Researcher: How does an antibody grip a helical surface crowded with glutamates, lysines and arginine, where burying a charge without a partner is costly? The target is peptidyl-tRNA hydrolase from Thermococcus sibiricus: MFKYKQVMIVRSDLKLSKGKLAVQVAHGAVTAAFKAYKEKPEWFKGWFNEGQKKVVVKAESERELFELKAEAEKLGIPNSLIRDAGLTEIPPGTITCLAIGPGPEEIVNKITGNLKLV

The starting Fv is: VH: EVQLVESGGGLVKPGGSLRLSCAASGFTFKKLWMHWVRQTPEKRLEWVATITDKGRRTYFPDSVKGRFTISRDNAKNSLYLQMNSLRAEDTAVYYCARETPSEDGSGAYYIDVWGQGTTVTVSS VL: DIVMTQTPLSLSVTPGQPASISCKSSQRLDDFDGAIFLNWYLQKPGQSPQLLIYYNSNRASGVPDRFSGSGSGTDFTLKISRVEAEDVGVYYCMQYLSLPKTFGGGTKVEIK

A model of the two together, with the target as the first chain:
Amino acid sequence: MFKYKQVMIVRSDLKLSKGKLAVQVAHGAVTAAFKAYKEKPEWFKGWFNEGQKKVVVKAESERELFELKAEAEKLGIPNSLIRDAGLTEIPPGTITCLAIGPGPEEIVNKITGNLKLV
Amino acid sequence: EVQLVESGGGLVKPGGSLRLSCAASGFTFKKLWMHWVRQTPEKRLEWVATITDKGRRTYFPDSVKGRFTISRDNAKNSLYLQMNSLRAEDTAVYYCARETPSEDGSGAYYIDVWGQGTTVTVSS
Amino acid sequence: DIVMTQTPLSLSVTPGQPASISCKSSQRLDDFDGAIFLNWYLQKPGQSPQLLIYYNSNRASGVPDRFSGSGSGTDFTLKISRVEAEDVGVYYCMQYLSLPKTFGGGTKVEIK
Repeated sequence: MFKYKQVMIVRSDLKLSKGKLAVQVAHGAVTAAFKAYKEKPEWFKGWFNEGQKKVVVKAESERELFELKAEAEKLGIPNSLIRDAGLTEIPPGTITCLAIGPGPEEIVNKITGNLKLV
Repeated sequence: EVQLVESGGGLVKPGGSLRLSCAASGFTFKKLWMHWVRQTPEKRLEWVATITDKGRRTYFPDSVKGRFTISRDNAKNSLYLQMNSLRAEDTAVYYCARETPSEDGSGAYYIDVWGQGTTVTVSS
Repeated sequence: DIVMTQTPLSLSVTPGQPASISCKSSQRLDDFDGAIFLNWYLQKPGQSPQLLIYYNSNRASGVPDRFSGSGSGTDFTLKISRVEAEDVGVYYCMQYLSLPKTFGGGTKVEIK
């Protein structure tokens, strides 16, 4: 059983190719993990040593990502919004992904536990 | 002419309940997130509740969580706040507020239209 | 909860003179890419609040360019370069980085 996980929340309202979606998820994972390394080193170390469990879920809009971020900030969970300037089908600077954690699974689940898997 | 009209305020004893309503017109209500924000007698502004455009998620501060419920009826362009177990500190003017994305493409969102407010007084 | 502290509580300004309002947060309001989750509102006498500034420095539609927002970290400032009679009211900062969303206590601006 994993004690830690990281969750990437993507937008179901964006029509990204699989490759572009994968890159946004990867960007989120790296950025939030780096933030956790600095801010919650015990959480990062536990997650890293367990095999870096990652889950990708979806939210319905960019606006929901901001509110989910506000929940993560309340709980003190390292997190990052990801902007992409290189997508031709969406405006520059569009928020594509919110990465939550890594952190203890039960804490991360308070934010993401009711979101549907991709 | 965007309009938000609140109703349902009044005097209530501690422990009592009230249901506030907000009638929306002049915009596509079902596409926008809606909020309740209150202003205390001391003129402090306090966020009270948020509901998503489809009503699938709601958000509350700990001070009202479990006592207040926000709901919407998109067919009737109406927003509601059910307030239970009211306390003296809930005394305030309650504003219905709509949220809109900015027009500049930045991805920002903000509350741009507030109603006139409805007064709730919780007193023995 | 993020506490938002505004100073001064009130400000009396000669028409045409500048005004400056401070808002301090109990923790940083920016994220990794520099976005600052702070808005400014004005409540004119007898009216509901109206948005002036979003993301710390962006003027909302229709807001005159005499209003500007600045600051970083935990320290933010709203400036009015030349106060006019229509600028009277109570100014509030608000953070929405963390739940609950919280407002400053307000700064009343009056004309002498």

Modeller: The structures and binding changes here are all predictions, not measurements. Numbering is sequential along each chain, and residues without a heavy-chain or light-chain label are the target's. Initially, heavy-chain Trp33 lies against Arg63, Glu64 and Glu67, while heavy-chain Arg56 pairs with Glu60 and heavy-chain Glu99 with Arg63.

Researcher: Is binding up, down or flat after heavy-chain D53E with light-chain F32S?

Modeller: Up, in the prediction, so this becomes the parent for further edits. The longer heavy-chain Glu53 hydrogen-bonds to Ser61, where aspartate had no stable partner. Light-chain Ser32 trades phenylalanine's contact with Thr31 for hydrogen bonds to Glu73. The antibody also shifts, and neither edit can be credited alone.

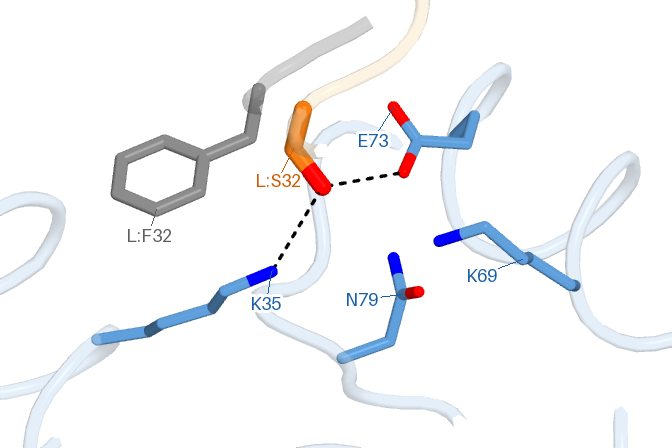
Light-chain F32S, with the old binder overlaid on the new pose, shows the old side chain in gray, the new in orange, and target Lys35, Lys69, Glu73 and Asn79 in blue. Only one of the repeated predictions is pictured each time, with dashes for its possible hydrogen bonds; the description keeps to bonds found in a majority of the models.

Researcher: Is binding gained or reduced with heavy-chain E103S and light-chain S98H/L99I?

Modeller: Gained, as modelled, and all three carry forward. Where serine only grazed Lys74, light-chain His98 rests against Glu73 and Lys74 and hydrogen-bonds to Ala70's backbone, which may explain the gain. Light-chain Ile99 keeps the backbone bond to Lys74, and heavy-chain position 103 has no lasting contact either way.

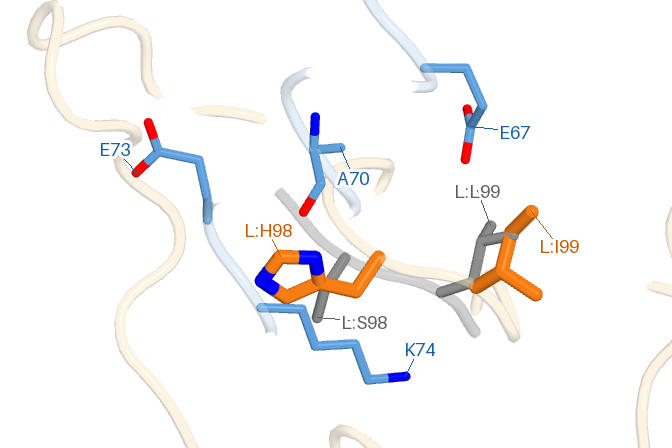
Light-chain S98H/L99I is shown with target Glu67, Ala70, Glu73 and Lys74.

Researcher: What does heavy-chain R56H with light-chain S32R do to binding?

Modeller: It greatly weakens predicted binding. Heavy-chain His56 reduces the Glu60 salt bridge to a hydrogen bond. Light-chain Arg32 swaps serine's hydrogen bonds to Lys69 and Glu73 for salt bridges to Glu39 and Glu73, apparently too little compensation.

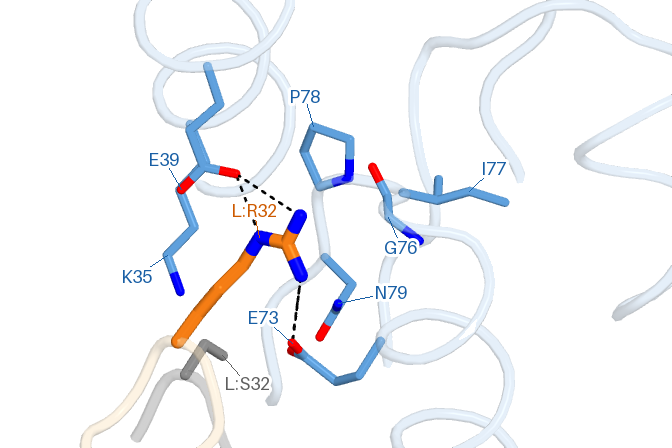
Light-chain S32R is shown with target Glu39, Glu73 and Gly76.

Researcher: I'm considering ordering heavy-chain W33Q with light-chain D31N. Does it bind better or worse than the parent?

Modeller: Far worse, by prediction, with no reliable pose to inspect. In the parent, heavy-chain Trp33 covers Arg63, Glu64 and Glu67, and light-chain Asp31 touches Glu73. Losing the broad ring is a plausible cause.

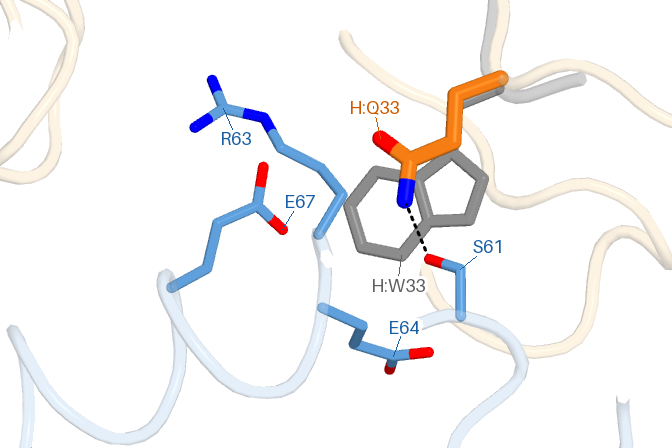
Heavy-chain W33Q, with the old binder overlaid, is shown with target Arg63, Glu64 and Glu67.

Researcher: Would you label light-chain H98Q a gain, a loss or neutral?

Modeller: A slight predicted gain, making it the parent. Light-chain Gln98 stays against Lys74 but gives up histidine's contacts with Ala70 and Glu73. Heavy-chain Tyr109 adds packing against Glu62, yet the contacts don't clearly explain the improvement.

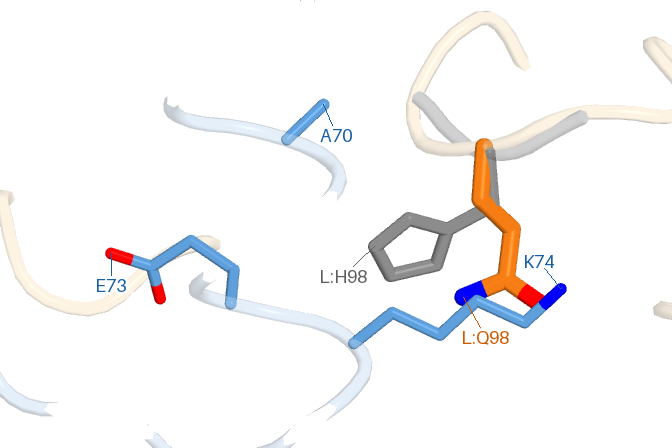
Light-chain H98Q is shown with target Ala70, Glu73 and Lys74.

Researcher: Up, down or flat after light-chain Y96E?

Modeller: Flat, as computed, so the parent stays. The tyrosine only brushes Arg63, and glutamate finds no stable partner. Placing an opposite charge nearby doesn't guarantee a salt bridge.

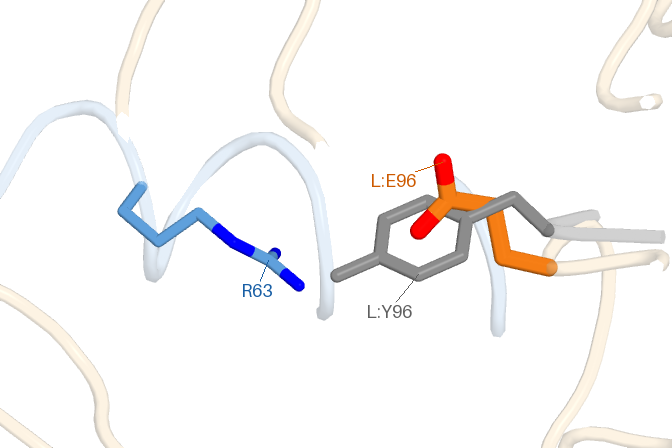
Light-chain Y96E is shown with target Arg63.

Researcher: Is binding gained or reduced with heavy-chain E53A/A108S?

Modeller: Sharply reduced, in the prediction. Alanine cannot keep glutamate's hydrogen bond to Ser61, and heavy-chain Arg57 loses its salt bridge to Glu64. Heavy-chain position 108 has no firm contact before or after, so suspicion falls on E53A.

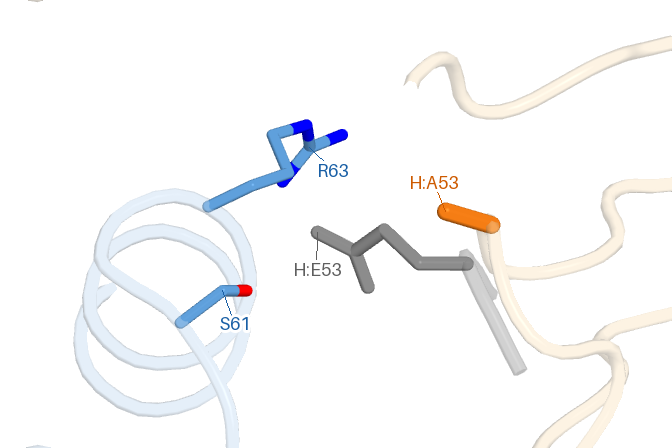
Heavy-chain E53A is shown with target Ser61 and Arg63.

Researcher: What does heavy-chain W33N with light-chain Y96S do?

Modeller: It severely weakens modelled binding, leaving no trustworthy pose. Light-chain Tyr96 hardly meets Arg63 and tolerates glutamate, so the likelier problem is a small amide replacing tryptophan's cover over Arg63, Glu64 and Glu67.

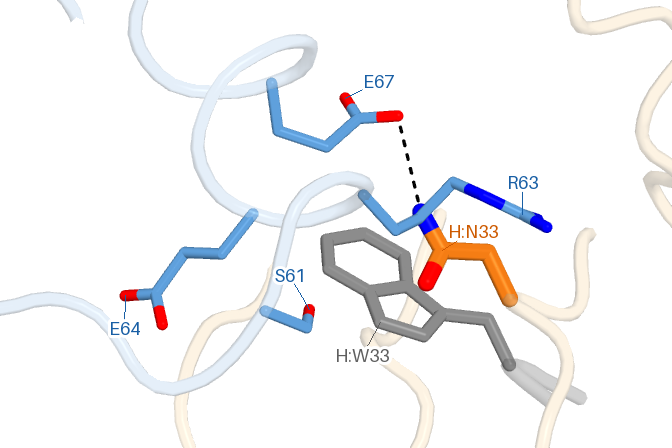
Heavy-chain W33N is shown with target Arg63, Glu64 and Glu67.

Researcher: If I order heavy-chain E53D with light-chain D33Y/L97F, should I expect better or worse binding?

Modeller: Expect far worse, with the predicted pose uncertain. Shortening heavy-chain Glu53 may put Ser61 out of reach. Replacing light-chain Asp33 removes the charge that pairs with Lys35 and Lys69, while light-chain Leu97 only skims Ala70. Their effects can't be separated.

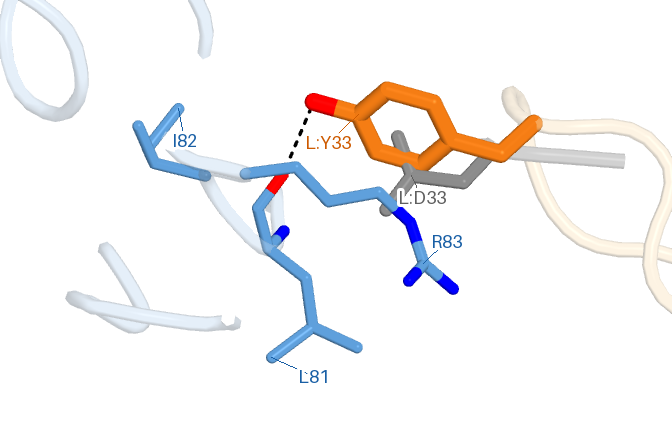
Light-chain D33Y, with the old binder overlaid, is shown with target Leu81, Ile82 and Arg83.

Researcher: Gain, loss or neutral for heavy-chain A108Y with light-chain S32P/I99Q?

Modeller: A predicted loss. Light-chain Pro32 touches Glu73 but, lacking serine's hydroxyl and backbone NH, loses the hydrogen bonds to Lys35 and Glu73. That may outweigh light-chain Gln99's added bond to Glu67. Heavy-chain position 108 remains unengaged.

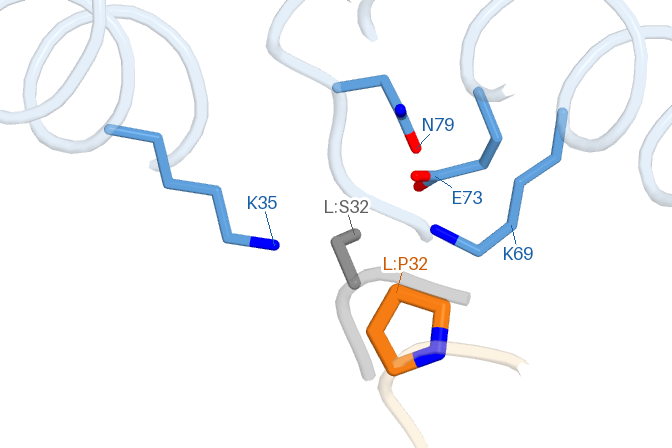
Light-chain S32P is shown with target Lys35, Lys69 and Glu73.

Researcher: Is binding up, down or flat after heavy-chain W33F/R56K?

Modeller: Far down, as modelled. Phenylalanine still meets Arg63, Glu64 and Glu67, and lysine still pairs with Glu60, so those contacts don't explain it. The cost may be indirect: Glu64 loses its salt bridge with heavy-chain Arg57 and sits near the like-charged heavy-chain Glu53.

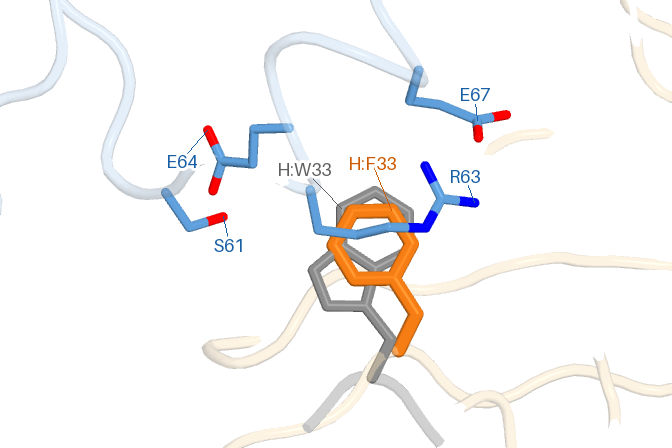
Heavy-chain W33F is shown with target Arg63, Glu64 and Glu67.

Researcher: Gained or reduced with heavy-chain R56K/S106A and light-chain S32F?

Modeller: Predicted binding is greatly reduced. Light-chain Phe32 exchanges serine's side-chain hydrogen bonds for broad packing, heavy-chain Ala106 gains a backbone bond to Arg83, and heavy-chain Lys56 keeps the Glu60 bridge without arginine's packing. Heavy-chain contacts with Ser61 and Glu64 also drop away, and perhaps matter more than those added.

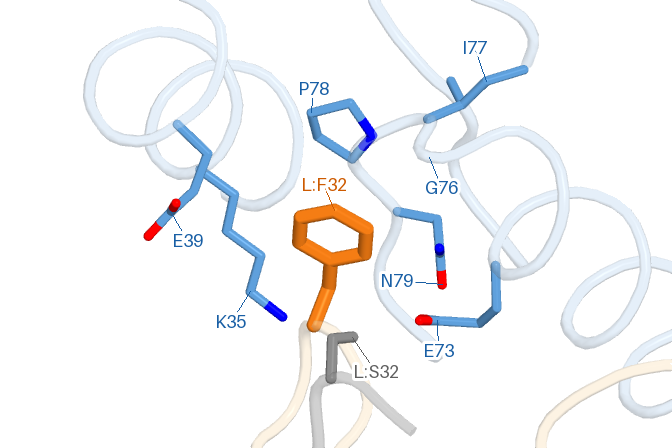
Light-chain S32F is shown with target Lys35, Glu39, Glu73 and Pro78.

Researcher: What does heavy-chain S103D with light-chain S32P/Q98S do?

Modeller: It weakens computed binding drastically, and no dependable pose emerges. Proline removes the groups that bond to Lys35 and Glu73, and the shorter light-chain Ser98 may lose hold of Lys74. Heavy-chain Ser103 has no stable contact to lose.

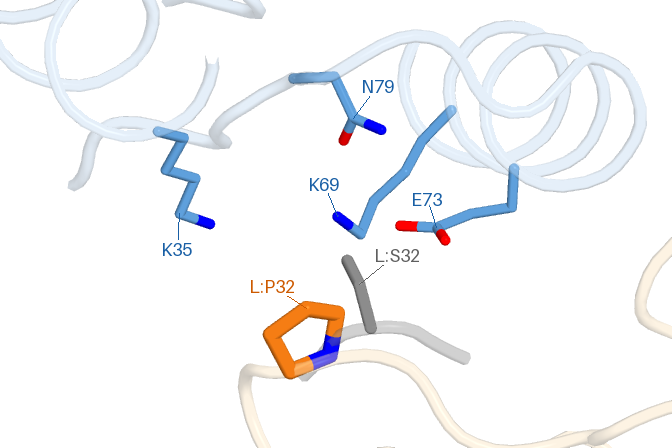
Light-chain S32P is shown with target Lys35, Glu73 and Asn79.

Researcher: Before I order heavy-chain W33Y, does it bind better or worse than the parent?

Modeller: Neither; it's predicted to be about the same, and tryptophan stays. Tyrosine keeps the Arg63 packing and hydrogen-bonds to Glu67, which may offset its narrower coverage of the helix.

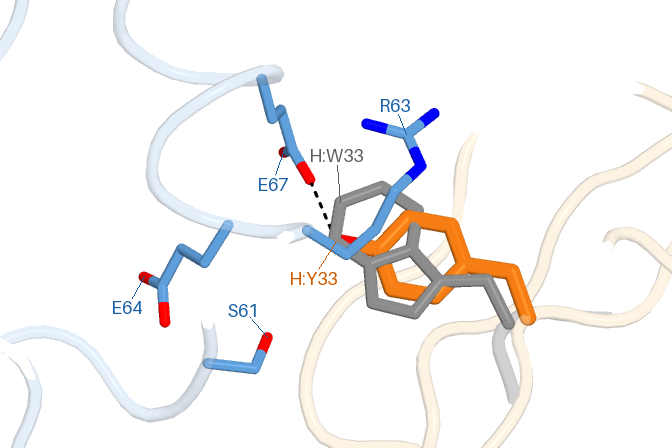
Heavy-chain W33Y is shown with target Arg63, Glu64 and Glu67.

Researcher: How would you label heavy-chain Y59K with light-chain Q98Y/I99Y?

Modeller: A loss in predicted binding. Heavy-chain Lys59 trades tyrosine's packing against Glu67 for a Glu71 salt bridge. The light-chain tyrosines keep the Lys74 contacts and add Glu73 and Glu67, so the contacts offer no clear explanation.

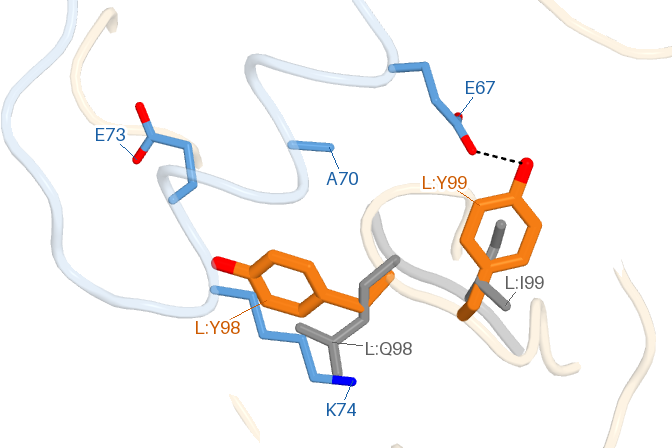
Light-chain Q98Y/I99Y is shown with target Glu67, Glu73 and Lys74.

Researcher: Up, down or flat after heavy-chain Y59R with light-chain Q98W?

Modeller: Far down, by prediction. Heavy-chain Arg59 bridges to Glu67 and Glu71, and light-chain Trp98 keeps the Lys74 contact, but heavy-chain Trp33 slips off Glu64. Salt bridges must repay the cost of shedding water, and may be a poor substitute for tyrosine's packing here.

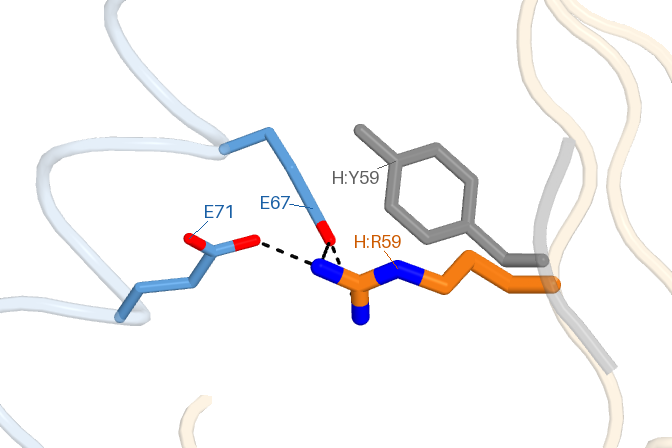
Heavy-chain Y59R is shown with target Glu67 and Glu71.

Researcher: Is binding gained or reduced with heavy-chain E99P?

Modeller: Heavily reduced, as modelled. Proline still touches Arg63 but cannot form the salt bridge. The antibody shifts, losing the Ser61 hydrogen bond and Glu64 salt bridge. Either the missing charge or proline's backbone constraint could be responsible.

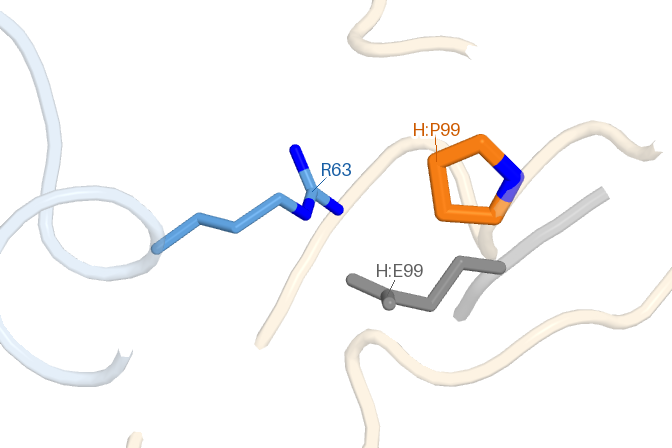
Heavy-chain E99P is shown with target Arg63.

Researcher: Which design comes out best overall?

Modeller: The one carrying heavy-chain D53E/E103S and light-chain F32S/S98Q/L99I. It has a confidently modelled interface and is predicted to bind far better than the start: VH: EVQLVESGGGLVKPGGSLRLSCAASGFTFKKLWMHWVRQTPEKRLEWVATITEKGRRTYFPDSVKGRFTISRDNAKNSLYLQMNSLRAEDTAVYYCARETPSSDGSGAYYIDVWGQGTTVTVSS VL: DIVMTQTPLSLSVTPGQPASISCKSSQRLDDSDGAIFLNWYLQKPGQSPQLLIYYNSNRASGVPDRFSGSGSGTDFTLKISRVEAEDVGVYYCMQYLQIPKTFGGGTKVEIK

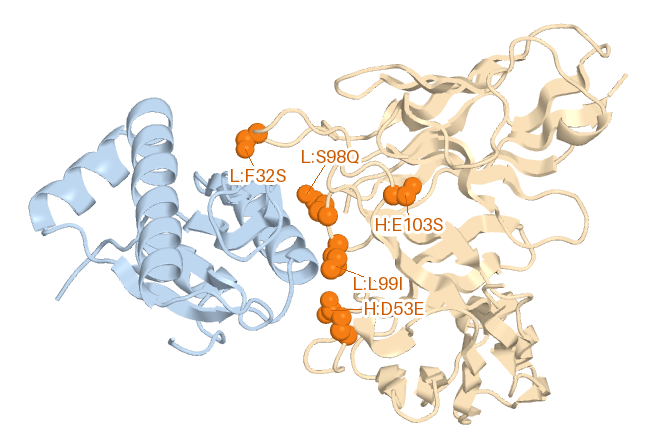
The final complex shows the target in pale blue and the binder in pale orange, with side chains changed from the start as orange spheres.

Researcher: What does this target want from a binder?

Modeller: The predictions favor aromatic packing surrounded by well-placed polar partners. On the heavy chain, that means tryptophan or tyrosine at 33 over Arg63, glutamate at 99 pairing with that arginine, and glutamate at 53 reaching Ser61. Heavy-chain arginines at 56 and 57 meet Glu60 and Glu64, while tyrosines at 59 and 109 lie along the helix. On the light chain, they favor serine at 32 for Lys35 and Glu73, aspartate at 33 for Lys35 and Lys69, and glutamine at 98 with the backbone of 99 against Lys74.

They disfavor proline at heavy-chain 99. Less certainly, because the edits come in combination, they disfavor amides at heavy-chain 33, replacing heavy-chain Arg56, positive charge at heavy-chain 59, and proline or bulk at light-chain 32. Extra contacts alone don't ensure better predicted binding.